Editing a nanobody against a Verrucomicrobiota HMA domain

The starting design is a 125-residue nanobody modelled against an HMA domain-containing protein from Verrucomicrobiota. All structures and binding outcomes here come from computation, and none has been measured.

Target sequence: MKHHGFDELDLMIPELHDPEQEARAGAALRGISGIESVRFVTGGALVTYRADSVSKDEICHTLRQAGFRASTFQDSFSGATGVSSD

Starting nanobody: QVQLQESGGGLVQPGGSLRLSCAASGFTSSLALLGWFRQAPGKEREFVAASEWAGIDTNYADSVKGRFTISTDNAKNTVYLQMNSLNSGDTAVYYCAASSEWTPRPYREERYDYWGQGTQVTVSS

The two are predicted to dock like this:
């Protein structure tokens, strides 16, 4: 059992609106060894991961490279730089 | 209340076939994983097969690949396991399992939140 256990990353991902998009996101995340589980919802995902194996930046980067606009609630709420806004 | 109920187990000759069914009820959300595990007498429970979110991806233990086929009827929240070319090594209690979360490692039983009571499959000549 790991000392820190798991962290959670709550993402807004507007492209997630059907099982095919969820499967695409899952395929991208399957390449990351630190992902424990993902709860997909319409427009988002709650990612449970092992922080000693993968970072939230790596998770977001992987999803963005797969074509998803992944952002945290804080990024979207604050309007700060570093998140592409449309 | 979430429940999983297996059916279709029984006695079959070597080389024979069986189809297991698992009906899921009481769920308030979609199931991301539906799978089958089995446990032979005196052995640890082992992964057999899993169907991932909407049936797009499937996973099989090496020992059953090519002989077993998992499928789902998502409208009925039902998972099936078609077992062909059965041999004595397939004798076990088969358990249906489910999770509302997806995982890249569906062979790990701790990722499944819901379990059936099991159905006995016996392959005997």
């Amino acid at each position: 059992m790991k000392h820190h256990g798991f962290d959670e990353l709550d993402l807004m991902i507007p492209e997630l609106h059907d099982p095919e998009q969820e499967a695409r996101a899952g395929a991208a995340l399957r390449g990351i060894s630190g992902i424990e589980s993902v709860r997909f919802v319409t427009g988002g995902a709650l990612v449970t991961y092992r922080a000693d194996s993968v970072s939230k930046d790596e998770i977001c980067h992987t999803l963005r490279q797969a074509g998803f606009r992944a952002s945290t609630f804080q990024d979207s709420f604050s309007g700060a730089t570093g998140v592409s806004s449309d | 209340q979430v429940q999983l109920q297996e059916s279709g187990g029984g006695l079959v000759q070597p080389g024979g076939s069986l189809r297991l069914s698992c009906a899921a009820s009481g769920f308030t959300s979609s199931l991301a994983l539906l799978g089958w595990f089995r446990q032979a007498p005196g052995k640890e429970r082992e992964f057999v097969a899993a169907s991932e979110w909407a049936g797009i991806d499937t996973n099989y233990a090496d020992s059953v690949k090519g002989r077993f086929t998992i499928s789902t009827d998502n409208a009925k929240n039902t998972v099936y396991l078609q077992m062909n070319s059965l041999n004595s090594g397939d004798t076990a209690v088969y358990y249906c399992a489910a999770s509302s979360e997806w995982t890249p490692r569906p062979y790990r039983e701790e990722r499944y939140d819901y379990w059936g009571q099991g159905t006995q499959v016996t392959v005997s000549s």

Residues are numbered sequentially along each chain, not by an antibody scheme. The nanobody sits across a target helix and a neighbouring strand. In its CDR2, W53 and I56 rest on the helix, while E52 and D57 form salt bridges with the target's R30. Its CDR3 follows the strand, with W102 reaching between strand and helix, and R105 and R111 pairing with the target's E36. Each variant is made from the running best, initially this design, and compared with it.

The first edit is I56G, in CDR2, where the isoleucine lies against P19, E20 and A23 of the target helix. With I56G, the modelled complex seems far more loosely bound, and the edit is dropped. The variant has no reliable pose. Glycine removes the side chain and makes the backbone more flexible, so it probably costs both a nonpolar contact and some loop order.

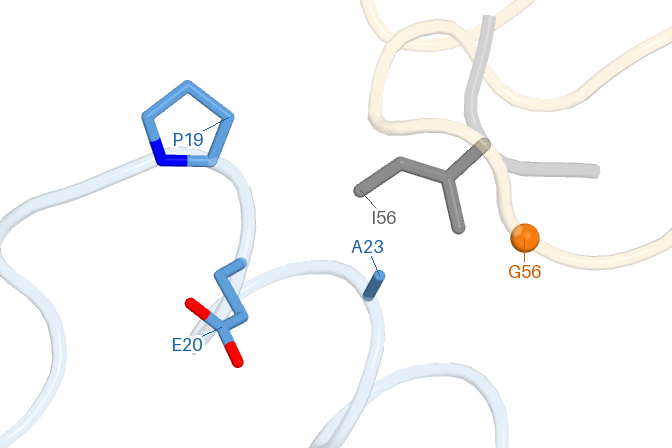
I56G beside target P19, E20 and A23, with the old side chain in gray, the new one in orange and the target's residues in blue. Each close-up shows one of several predicted models, with close polar atoms joined by dashes; the text follows the consensus of the predictions, so the two can differ.

L34M changes a CDR1 leucine that has no stable contact with the target. The edit is predicted to help binding, and the variant becomes the running best. Methionine makes no stable contact either, so the interface does not explain the gain. Its more flexible side chain may fit better within the nanobody.

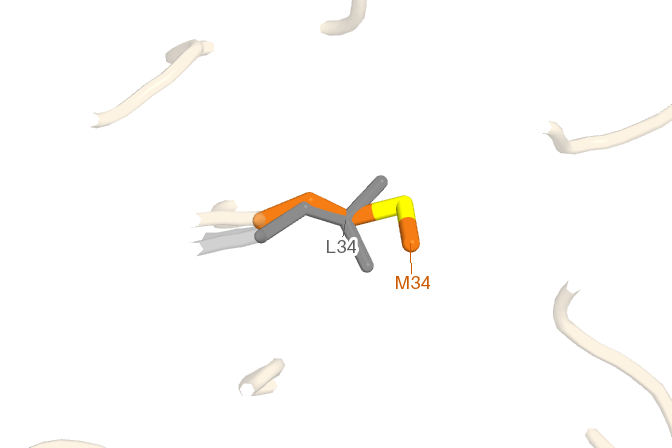
L34M, with no target residue near enough to draw.

The next variant combines S100I and P104M in CDR3. S100 hydrogen bonds to the target's R39, while P104 rests on target R30 and I35 and hydrogen bonds to R30 through its backbone. With these edits, the binder is expected to bind far less tightly, and neither is kept. No dependable pose emerges. Isoleucine cannot make serine's side-chain hydrogen bond and methionine lacks proline's rigid ring, so either could be responsible.

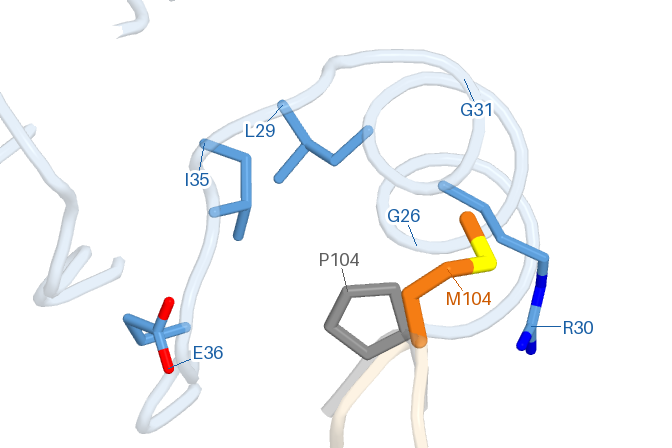
P104M overlaid on the earlier design's pose, with target G26, L29, R30, G31, I35 and E36.

Another pair is N59G and P104A. N59, in CDR2, only grazes the target's R30, and P104 again starts out against R30 and I35. The pair seems to diminish predicted affinity sharply and is discarded, with the binder's placement left uncertain. Both variants lacking P104 fare alike, which suggests that its ring shapes the loop, but each carries a second edit that could account for the loss.

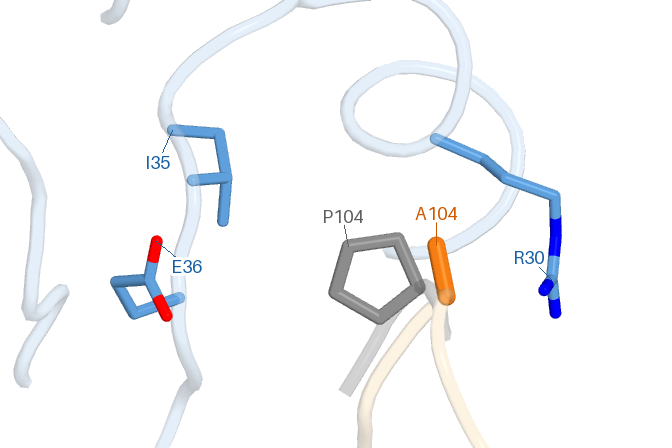
P104A overlaid on the earlier design's pose, with target R30, I35 and E36.

I56P and S100F together replace the isoleucine on target P19, E20 and A23 and the serine bonded to target R39. In this variant, predicted recognition of the target is much poorer, so the running best stands. There is no trustworthy pose to inspect. Proline may distort CDR2, and phenylalanine puts a bulky ring where a small hydroxyl sat, but their effects cannot be separated.

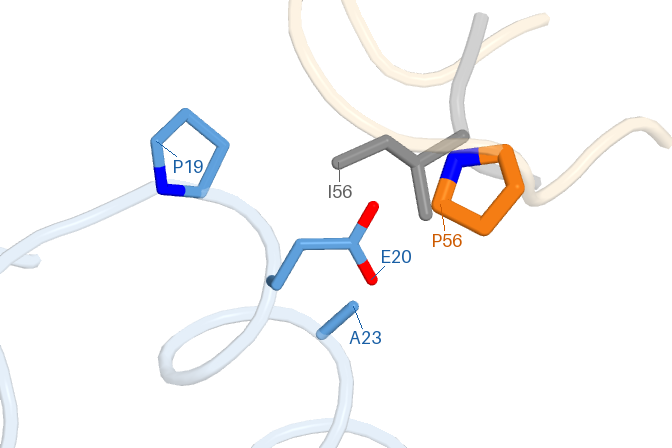
I56P overlaid on the earlier design's pose, with target P19, E20 and A23.

A54V enlarges a CDR2 alanine that makes no lasting target contact. In terms of predicted binding, it is a large step backward from the running best and is not kept. The variant finds no convincing pose, and the alanine's contacts offer no explanation. A branched side chain may crowd the loop that carries W53 and I56.

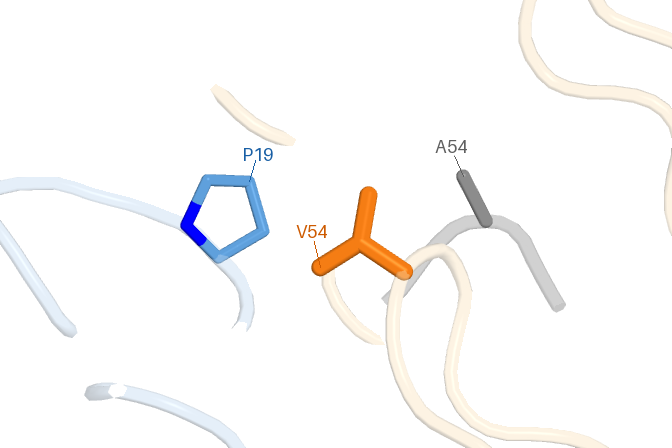
A54V near target P19.

S100G removes the CDR3 hydroxyl that hydrogen bonds to the target's R39. With S100G, the modelled complex seems more loosely bound, and serine stays. Glycine only brushes R39, so the lost bond is a likely cause, perhaps along with added flexibility. Isoleucine and phenylalanine cannot make that bond either, although their companion edits make those results harder to read.

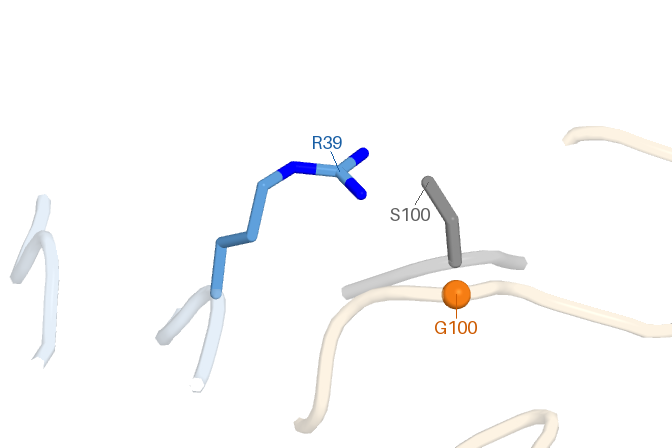
S100G beside target R39.

I56V shortens the side chain resting on target P19, E20 and A23 by one carbon. The edit is predicted to hurt binding severely and is set aside. Even this conservative change leaves the pose unresolved. Valine keeps isoleucine's branching and nonpolar character, so, taken with the glycine and proline variants, it suggests that the helix contact needs isoleucine's full reach.

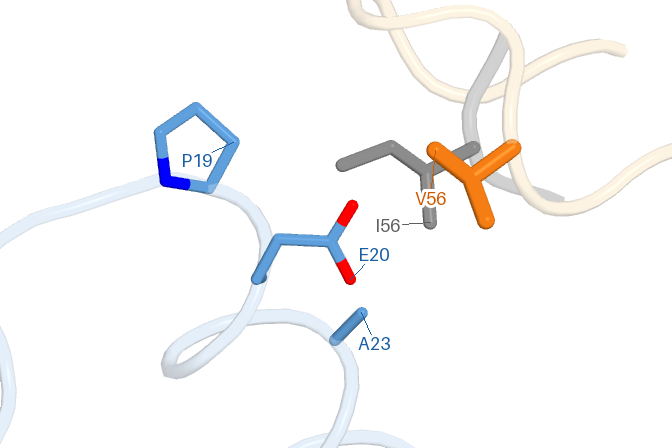
I56V overlaid on the earlier design's pose, with target P19, E20 and A23.

A32K in CDR1 and E110K in CDR3 put lysines at positions with no consistent target contact. With both, the binder is expected to bind more tightly, and this variant becomes the running best. K32 forms a salt bridge with E22 on the target helix, while K110 stays out of the interface. The new bridge is a plausible reason, since lysine can span a gap that alanine cannot. However, E110K also makes the binder more positive, which may suit the acidic residues at this site, and neither edit is tested alone.

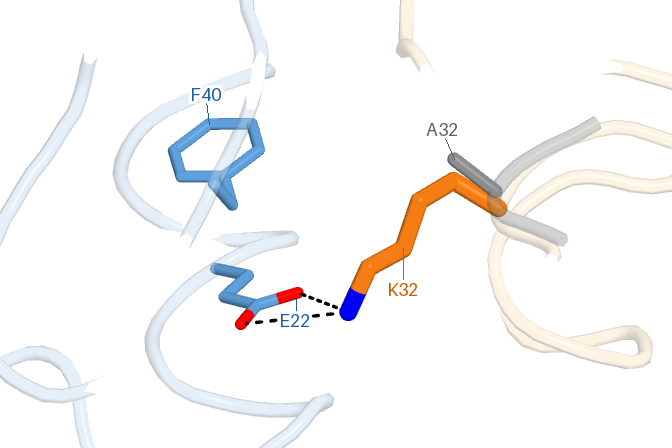
A32K with target E22 and F40.

L33H replaces a CDR1 leucine that does not regularly touch the target. It seems to diminish predicted affinity greatly, and leucine is retained. The variant cannot be placed with confidence, and no lost contact accounts for this. The leucine may support the binding loops from within, a role that a polar ring could fill poorly.

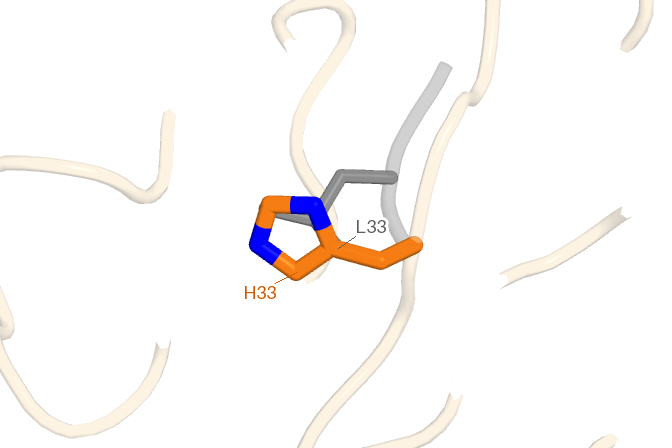
L33H, with no target residue near enough to draw.

E101L alters a CDR3 glutamate that hydrogen bonds to the target's S37 and both lies against R39 and forms a salt bridge with it. In the E101L variant, predicted recognition of the target is about the same, and the running best is unchanged. Leucine gives up the polar bonds but nestles against S37 and R39. Nonpolar contact may compensate for them, since polar bonds at a protein surface compete with water and often yield little net gain.

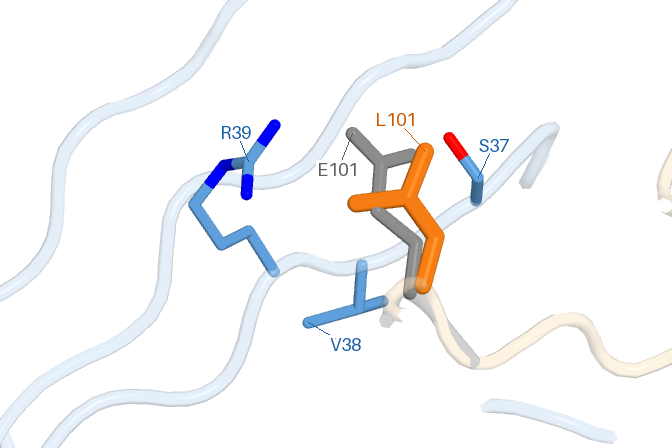
E101L with target S37, V38 and R39.

A54V is now tried on the design carrying K32 and K110, where the alanine still has no regular target contact. In terms of predicted binding, it falls far behind the running best and is again dropped. The pose is once more uncertain. The same result on both backgrounds strengthens the inference that this part of CDR2 has little room for branching.

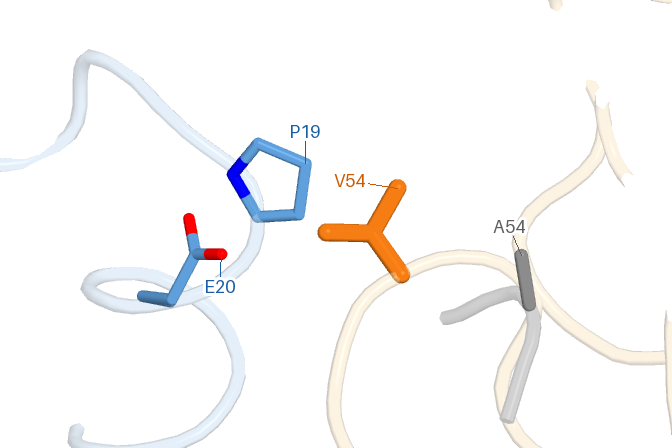
A54V overlaid on the earlier design's pose, near target P19 and E20.

W102E and P106A come together in CDR3. W102 lies against target G26, L29, R30, V38 and F40, and its backbone hydrogen bonds to that of V38. P106 only skims R30. With these edits, the modelled complex seems far more loosely bound, and both are rejected. No credible pose remains. A charged glutamate is a poor match for the largely nonpolar groove between helix and strand, though losing the proline may also loosen the loop.

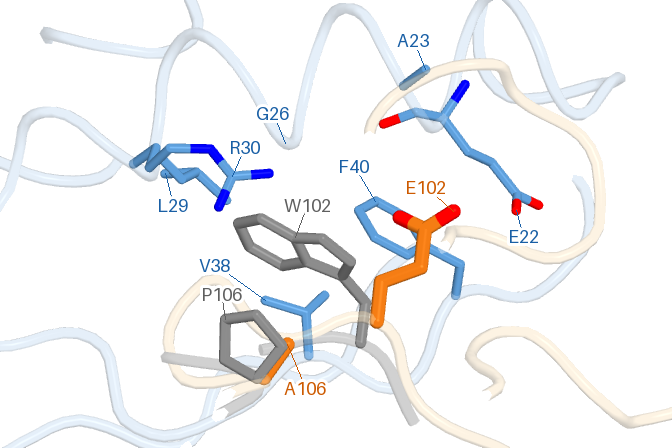
W102E and P106A overlaid on the earlier design's pose, with target E22, A23, G26, L29, R30, V38 and F40.

W53F changes a CDR2 tryptophan that covers target P19, E22, A23 and F40 and hydrogen bonds to E22. The edit is predicted to help binding, and it joins the running best. Phenylalanine stays against E22, A23 and F40 but loses the P19 contact and the hydrogen bond. Elsewhere, the binder's R105 loses a hydrogen bond to the backbone of target S33. These losses do not explain a gain. The smaller ring may simply sit more comfortably, with K32 already supplying a polar partner for E22.

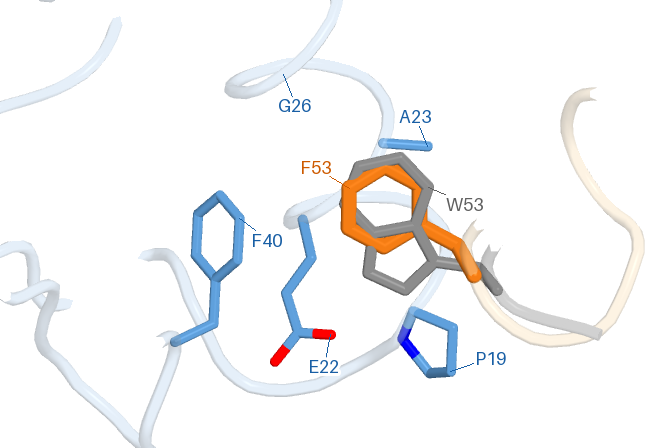
W53F with target P19, E22, A23, G26 and F40.

W102Y exchanges one aromatic residue for another in CDR3, where tryptophan contacts target G26, R30, V38 and F40 and pairs with the V38 backbone. With W102Y, the binder is expected to bind far less tightly, so tryptophan stays. The variant has no well-defined pose. Target G26 has no side chain, which probably leaves a hollow that tryptophan's broad double ring fills and neither tyrosine nor glutamate can.

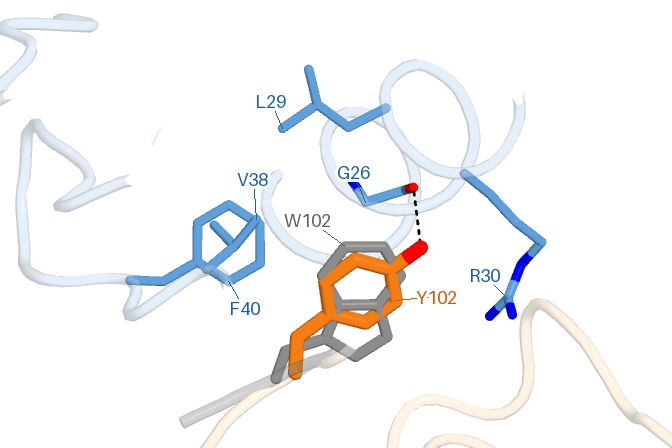
W102Y with target G26, L29, R30, V38 and F40.

R108L replaces a CDR3 arginine that, in the running best, forms a salt bridge with the target's E36. It seems to leave predicted affinity about intact and is not carried forward. Leucine makes no persistent target contact. Meanwhile, the binder's R111 gains a hydrogen bond to the E36 backbone, and its R105 moves close to the like-charged target R50. R111 may engage E36 well enough to make the R108 bridge dispensable.

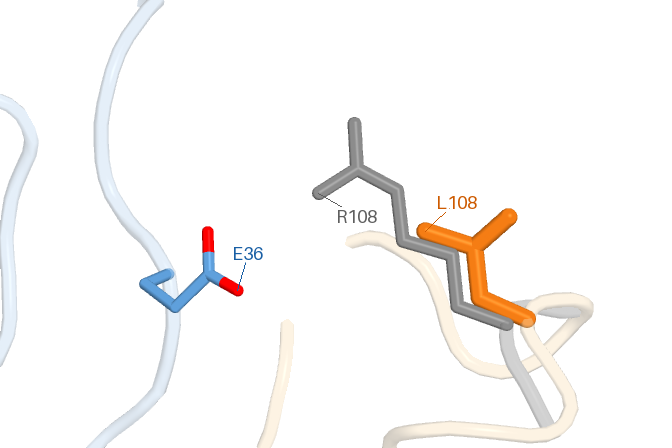
R108L near target E36.

The best design overall is therefore the W53F variant, which also carries A32K, L34M and E110K. It is predicted to bind far better than the starting design, and its interface is modelled with confidence.

Final nanobody: QVQLQESGGGLVQPGGSLRLSCAASGFTSSLKLMGWFRQAPGKEREFVAASEFAGIDTNYADSVKGRFTISTDNAKNTVYLQMNSLNSGDTAVYYCAASSEWTPRPYREKRYDYWGQGTQVTVSS

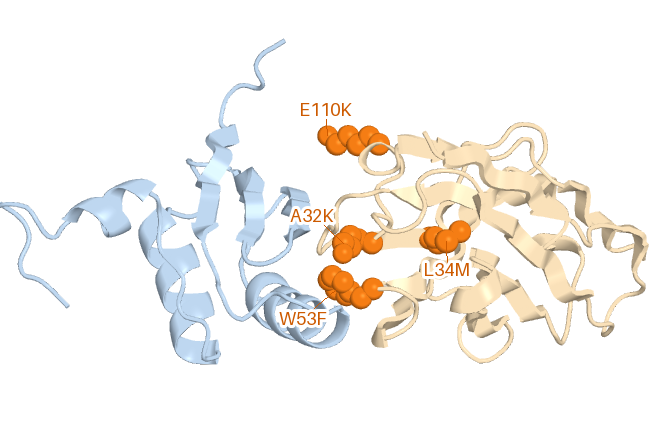
The whole final complex, with the target in pale blue, the binder in pale orange and the side chains that differ from the start as orange spheres.

The predictions favor a binder that fits closely against this target's helix and strand. They call for tryptophan at binder position 102, between target G26, R30, V38 and F40, and isoleucine at 56, against target P19, E20 and A23. At 53, phenylalanine is preferred to tryptophan over target E22, A23 and F40. Proline at 104, against target R30 and I35, looks worth keeping, though it is never changed alone.

Around this core, the predictions favor serine at binder position 100 for its hydrogen bond to target R39. The best design also meets target charges with opposite ones, placing K32 at E22, E52 at R30 and R111 at E36, although none of these bridges is tested in isolation. Binder positions 101 and 108 each tolerate leucine. Away from direct contact, methionine at 34 is favored, as is lysine at 110 when paired with K32. The changes to avoid are smaller side chains at 56 or 102, even similar ones, loss of the hydroxyl at 100, valine at 54 and histidine at 33.